# Reading a nanobody interface on a DUF4440 protein

The nanobody studied here covered a mixed surface of helices, strands and loops on a DUF4440 domain-containing protein from Betaproteobacteria. That surface offered hydrophobic patches, charged side chains and exposed backbone.

Target sequence: MTPPAGRGGADLAAQLLALETALQSQAVRADSARLAALLADEFVEFGSSGNRWTRAATLADLPEEQFCQRSISQFQVRWLADDAAFVTYHCLRHASAALPAGASWRSSLWKWRDGRWQMAFHQGTPIPG

Starting nanobody: QVQLQESGGGLVQPGGSLRLSCAASGFTISNYDMSWVRQAPGEGREWVSYIDSFFGTKYYARSVKGRFTIARDNVKNTLYLLMDSLKSDDTAVYYCARVDPDGFLKGVRLHWGQGTQVTVSS

Predicted structure:
Amino acid sequence: MTPPAGRGGADLAAQLLALETALQSQAVRADSARLAALLADEFVEFGSSGNRWTRAATLADLPEEQFCQRSISQFQVRWLADDAAFVTYHCLRHASAALPAGASWRSSLWKWRDGRWQMAFHQGTPIPG
Amino acid sequence: QVQLQESGGGLVQPGGSLRLSCAASGFTISNYDMSWVRQAPGEGREWVSYIDSFFGTKYYARSVKGRFTIARDNVKNTLYLLMDSLKSDDTAVYYCARVDPDGFLKGVRLHWGQGTQVTVSS
Repeated sequence: MTPPAGRGGADLAAQLLALETALQSQAVRADSARLAALLADEFVEFGSSGNRWTRAATLADLPEEQFCQRSISQFQVRWLADDAAFVTYHCLRHASAALPAGASWRSSLWKWRDGRWQMAFHQGTPIPG
Repeated sequence: QVQLQESGGGLVQPGGSLRLSCAASGFTISNYDMSWVRQAPGEGREWVSYIDSFFGTKYYARSVKGRFTIARDNVKNTLYLLMDSLKSDDTAVYYCARVDPDGFLKGVRLHWGQGTQVTVSS
């Protein structure tokens, strides 16, 4: 089964890095339609505190949230199937007025569906300081 | 219902010591990252100390490192800030905050207490 054009064949890592970076941007987080388009219906995140975040919970209004700048490095991508890719990377959340800097290892499962990549799963594991 | 109640502030001379307490109810303190944040008159809020829930790692802002100690008592469900060698620059309202884990896609959510005033003056 051959991926359709635009799936990011030889440039898969660059394409998925751009999507991971977009999801961590203020502009996409402030635009619920763009955020919703990047999440699969079955999306789940396992948070570092043991929280489980569904797609609906992720899209919910967050009046007390502060955005913290993040940097991605050590980005790696593997095909798991013709329509599924797995990414891992290091994430640095930069210090803010309320929080020190923190680091984590991250993983995501991306599925190609309806002519676009959609994130189906994300998990973060905090790195001790 | 999440509640955080700070106490232990007051007036103290430079070089003095105080212990701030933050009694938590409606949640178990060891399950969350916790922060002490201060706000001096006319300034924004500034974190001074932080304890991570998973590893128990303690962090201190450069301005307080070596003088302040964060601790928690899981039996009493209480967070402490032990402040030694206080300076006039430490004058501020000190807030305890519960830090909800940020999801990859969600920003950080904070739950604040009401604050306790610390005044360092001769």

Numbering runs sequentially along each chain, without an antibody scheme. Target residues are labelled as such, and all others belong to the binder.

At the start, CDR3 lay across the target's helices and strands, framework residue W47 and CDR2 met the loop spanning target A97 to P100, and CDR2 also reached the target's C-terminal tail. All structures and outcomes described here were computed rather than measured. Each mutant was built on and compared with the current lead, initially the starting nanobody.

## 1. D102->P + R109->T

In CDR3, D102 formed a salt bridge with target R70, while R109 grazed target D61, P63 and E64. The mutant was predicted to bind about as well as the current lead and was set aside. P102 rested against target R70 and R93, and T109 brushed target E65. New packing may have offset the missing charge pair.

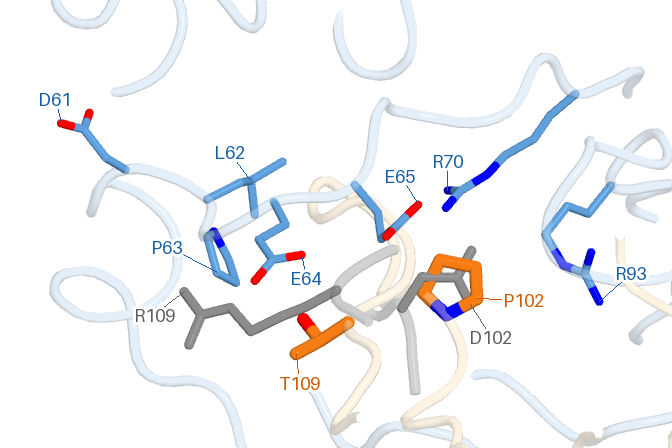
D102->P + R109->T near target D61 to E65, R70 and R93, with old side chains gray, new ones orange and target residues blue. Each close-up shows one of several predicted models, with close polar atoms joined by dashes; some don't hold up in repeat predictions, and the text doesn't count them.

## 2. N31->Y + F55->N

N31 in CDR1 just reached target S49, and F55 in CDR2 lay along target P126, I127 and P128. With these edits, predicted affinity stayed about where it was. Neither new residue made a lasting contact, but K106 gained a salt bridge to target D61. The tail packing was perhaps dispensable, or compensated for.

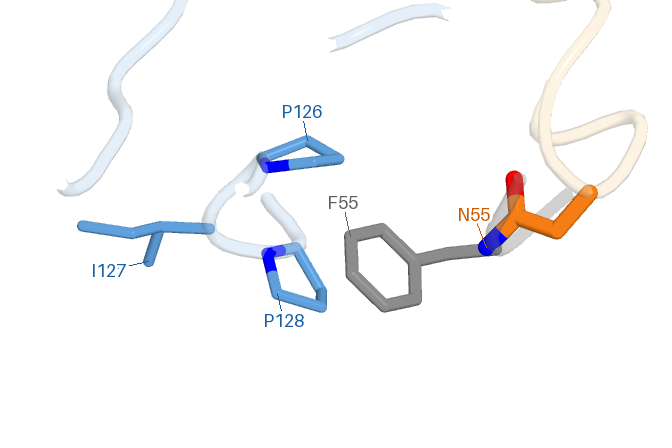
F55->N beside target P126, I127 and P128.

## 3. G103->D + G107->S

These CDR3 glycines made backbone hydrogen bonds, G103 to target R70 and G107 to target E65. Modelled binding remained comparable. S107 bonded to the backbone of target E65, and D103 to target S48, S49 and W53. However, D103 also sat near the negative target E45, so repulsion may have cancelled the benefit.

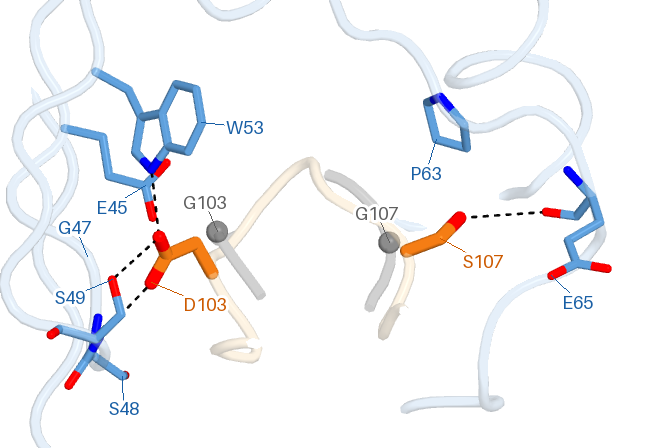
G103->D + G107->S with target E45, S48, S49, W53 and E65.

## 4. V108->A + R109->L

V108 in CDR3 paired backbone to backbone with target Q66 and leaned on target L99, while R109 skimmed the region around target E64. The mutant was predicted to be impaired in binding and was dropped. Its placement was too uncertain to interpret, so a loss of valine's packing is only a possible cause.

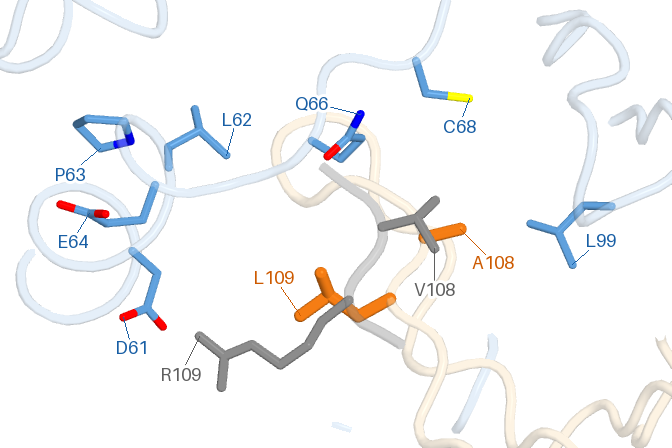
V108->A + R109->L near target D61, E64, Q66 and L99.

## 5. S35->A

S35 in CDR1 hydrogen-bonded to the backbone of target A98. Against the current lead, the edit likely tied on computed binding. Alanine, lacking the hydroxyl, lost that bond, while L105 gained one to target E45 and K106 paired with target D61. The serine's bond appeared nonessential in this setting.

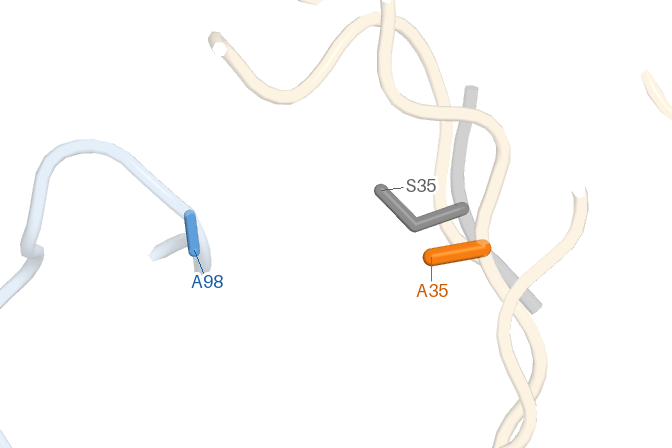
S35->A beside target A98.

## 6. L105->D + G107->K

L105 in CDR3 nestled among target L23, L39, F43 and T58, its backbone bonded to target R29. G107 bonded to target E65. The mutant was predicted to lose affinity, and no reliable arrangement of the complex emerged. Burying a charge among hydrophobic residues is usually costly, but the lysine could also have contributed.

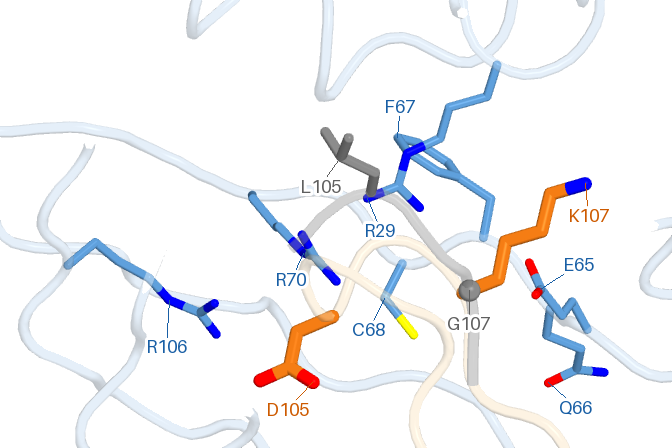
L105->D + G107->K, overlaid on the earlier design's pose, near target R29, E65, Q66 and R70.

## 7. F55->W

The ring of F55 covered target P126 to P128. With tryptophan there, the nanobody was predicted to be an equally effective binder. W55 found no stable contact, so this single edit suggested that packing from position 55 onto the tail added little.

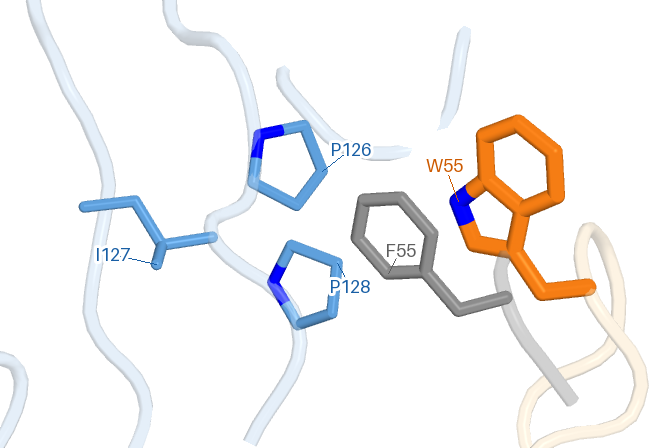
F55->W beside target P126, I127 and P128.

## 8. Y50->K

Y50 in CDR2 lay against target L99 and P100. With lysine, computed affinity held about level, and the starting design remained the current lead. K50 made no persistent contact, but L110 now reached target L99, possibly covering for the missing ring.

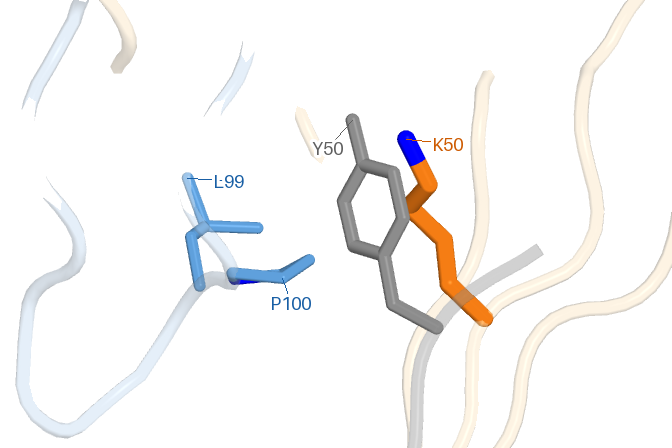
Y50->K beside target L99 and P100.

## 9. V108->I + L110->V

Toward the end of CDR3, V108 contacted target Q66 and L99, whereas L110 only grazed target A98. Predicted binding improved, and this mutant became the current lead.

I108 kept the backbone pairing with target Q66, and V110 settled against target Q66 and A98. The backbones of L105 and K106 also gained bonds to target E45. The new beta-branched pair may have seated the loop better, although neither edit was tested alone.

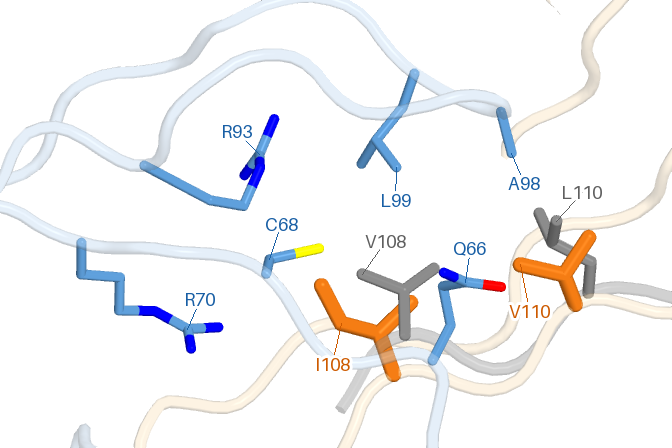
V108->I + L110->V with target Q66, C68, R93, A98 and L99.

## 10. Y59->N + I108->R

Y59 in CDR2 rested on target P100, and I108 paired with the backbone of target Q66. Carrying these edits, the binder was predicted to bind less well than the current lead. N59 lost contact, and W47 lost its backbone bond to target A97. R108 reached target S49 and L99 but approached the positive target R93. Repulsion, a looser hold on the target loop, or both could have been responsible.

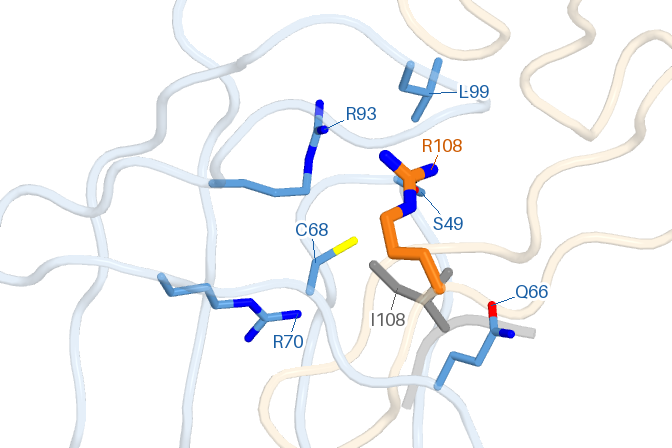
I108->R among target S49, Q66, R93 and L99.

## 11. I108->K + R109->N

In the current lead, I108 bonded to target Q66, while R109 formed a salt bridge with target D61 and lay against target E64. The mutant likely lost on modelled binding, by a wide margin. K108 touched target R93 and L99 without the backbone pairing, and N109 merely brushed target Q66. D102 also lost salt bridges to target R93 and R106, suggesting that the disturbance spread along CDR3.

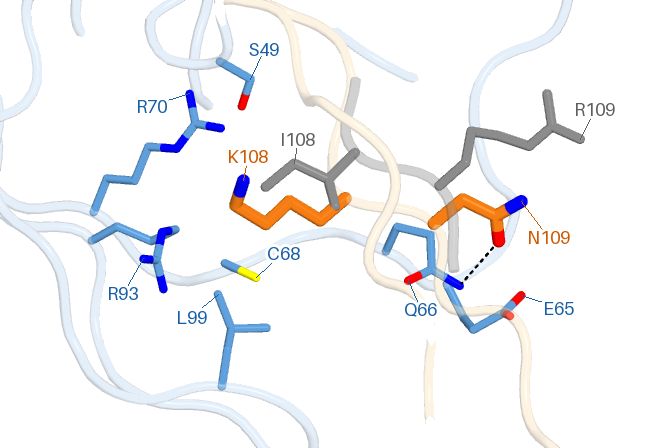
I108->K + R109->N near target E65, Q66, R93 and L99.

## 12. G103->D + R109->H

The backbone of G103 bonded to target R70, and R109 engaged target D61 and E64. The mutant was predicted to lose affinity. D103 again bonded to target S48, S49 and W53 while sitting near target E45, and H109 made no steady contact. Since D103 had been tolerated in mutant 3, the lost arginine bridge was a plausible cause, though the background differed too.

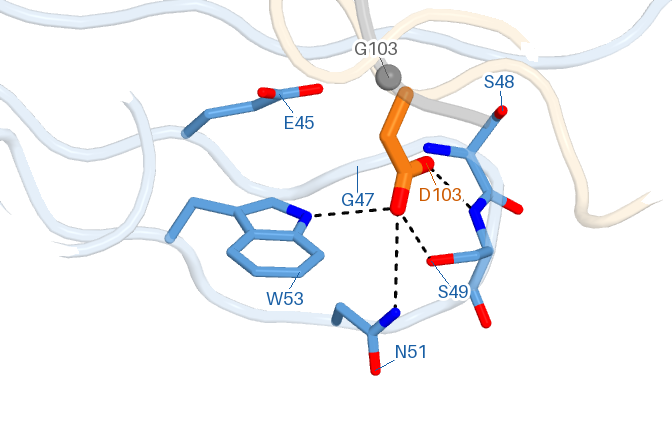
G103->D among target E45, S48, S49 and W53.

## 13. Y59->W + L105->T

Y59 touched target P100, and L105 sat among target L23, L39, F43, M119 and H122. The mutant was predicted to be about as effective a binder as the current lead and was not kept. W59 covered target P100 and G129. T105 retained contact with target F43 and the backbone bonds to target R29 and E45. It added a hydrogen bond to that glutamate, perhaps repaying the reduced packing.

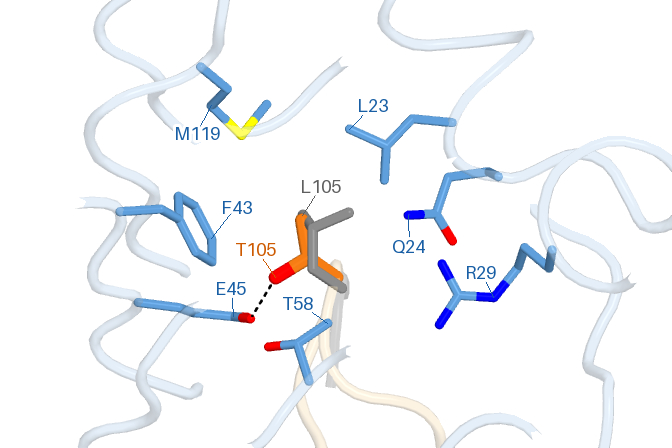
L105->T with target L23, R29, F43 and E45.

## 14. Y50->I

Y50 still spanned target L99 and P100. With isoleucine, predicted affinity fell sharply. I50 reached only target P100, and the backbones of L105 and K106 let go of target E45. Lysine had been tolerated here in the starting design, so the ring's value may have depended on context: the L110 that reached target L99 in that mutant was now a shorter valine.

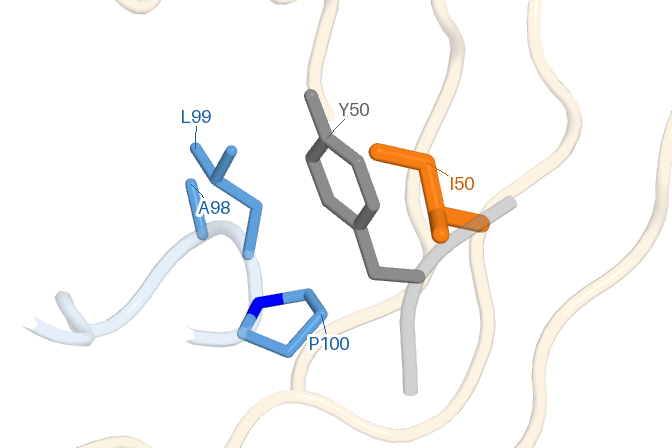
Y50->I beside target A98, L99 and P100.

## 15. Y50->F + Y59->R

Both CDR2 tyrosines touched target P100, and Y50 also met target L99. Modelled binding deteriorated. F50 and R59 preserved those contacts, but W47 lost its backbone bond to target A97 and its packing against target A98. The cost may therefore have been indirect, and it could not be assigned to either edit.

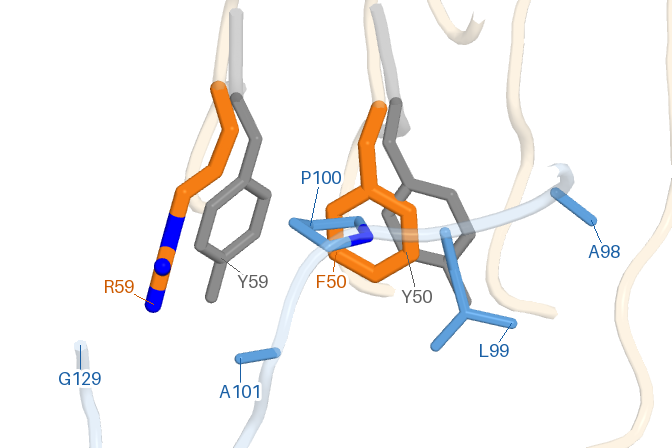
Y50->F + Y59->R with target A98 to A101 and G129.

## 16. S35->N + G103->P

S35 bonded to target A98, and the backbone of G103 to target R70. Relative to the current lead, the mutant was predicted to be severely impaired in binding. It could not be placed dependably, leaving no contacts to explain the result. Proline may have restricted a turn that glycine allowed, or asparagine may have crowded the target loop.

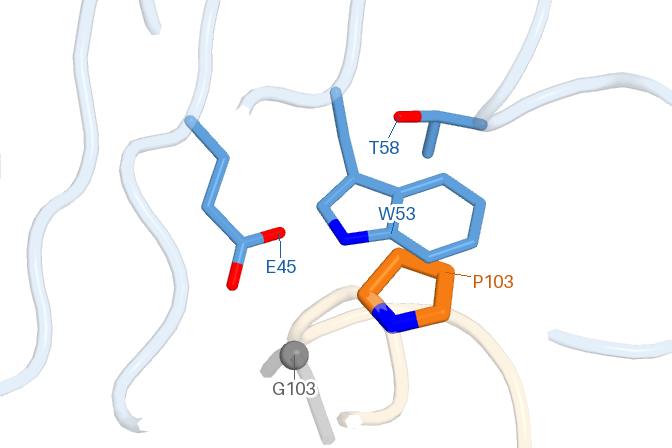
G103->P near target E45, W53 and T58.

## 17. K58->L + F104->P

K58 in CDR2 had no regular partner on the target. F104 in CDR3 lay against target Q24, R70, R106 and H122, with backbone bonds to target R29 and E45. The mutant likely won on computed binding and became the current lead.

L58 also stayed out of contact, while P104 occupied a different patch, formed by target W53, T58 and D61. The backbone bond to target R70 passed from G103 to K106. Proline may have favored a better-fitting loop shape, but its effect was not separated from that of L58.

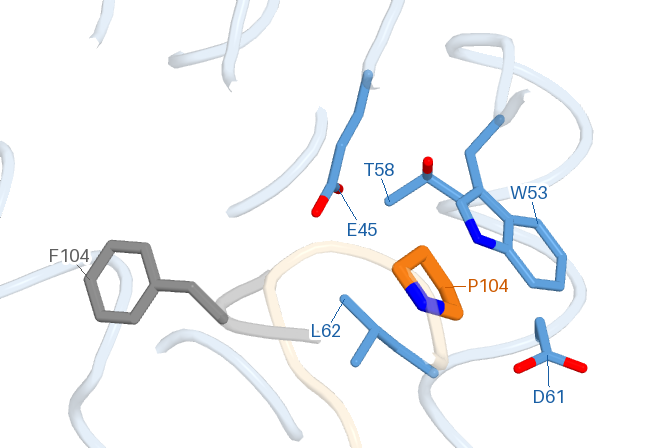
F104->P, with the old binder overlaid on the new pose, near target W53, T58 and D61.

## 18. P101->T

P101 in CDR3 made no lasting target contact in the current lead. The mutant was predicted to gain a great deal of affinity, and the edit was kept. T101 only brushed target L99, which hardly explained so large a change. Elsewhere, F54 and K106 gained contacts with target S48, while R109 lost its salt bridge to target D61. Removing proline's backbone constraint may have let neighboring residues settle more favorably.

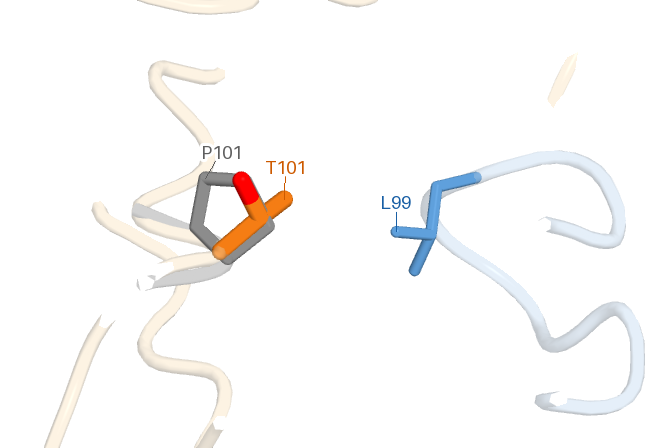
P101->T beside target L99.

## The final design and what the target wants

The best design was mutant 18, which carried K58->L + P101->T + F104->P + V108->I + L110->V. It was predicted to bind far better than the start, with a confidently modelled interface.

Final sequence: QVQLQESGGGLVQPGGSLRLSCAASGFTISNYDMSWVRQAPGEGREWVSYIDSFFGTLYYARSVKGRFTIARDNVKNTLYLLMDSLKSDDTAVYYCARVDTDGPLKGIRVHWGQGTQVTVSS

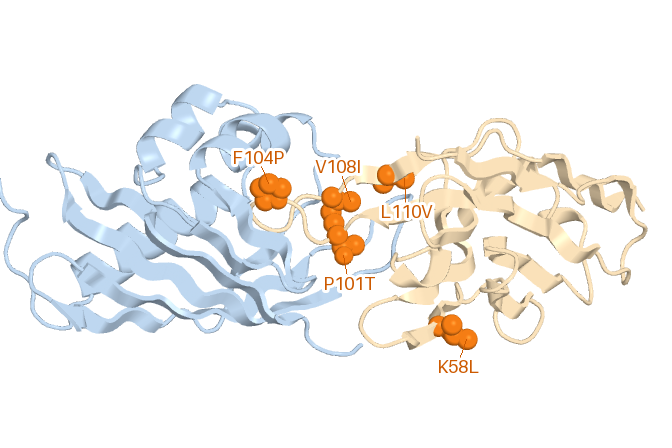
The whole final complex, with the target pale blue, the binder pale orange and side chains that differ from the start as orange spheres.

The predictions favored a nonpolar cradle for target A97 to P100, supplied by aromatic W47, Y50 and Y59 together with V37, V99, V110 and W112. Tyrosine was the safest choice at 50, and position 59 fared best with an aromatic ring. F55 and the hydroxyl of S35 were replaceable in the starting background.

In CDR3, the predictions favored threonine at 101, glycine at 103 and proline at 104, the last tested only alongside L58. In that arrangement, the short, polar D102 hydrogen-bonded around target S48, and the backbones of L105, K106 and I108 engaged target R29, E45, R70 and Q66. Leucine or threonine suited 105, branched hydrophobic residues suited 108 and 110, and arginine at 109 reached the backbone of target D61 and E64.

The predictions argued against isoleucine at 50. With less certainty, because the edits came in pairs, they also disfavored alanine or a positive charge at 108, aspartate at 105, proline at 103 together with asparagine at 35, and replacing R109 once it had engaged the target.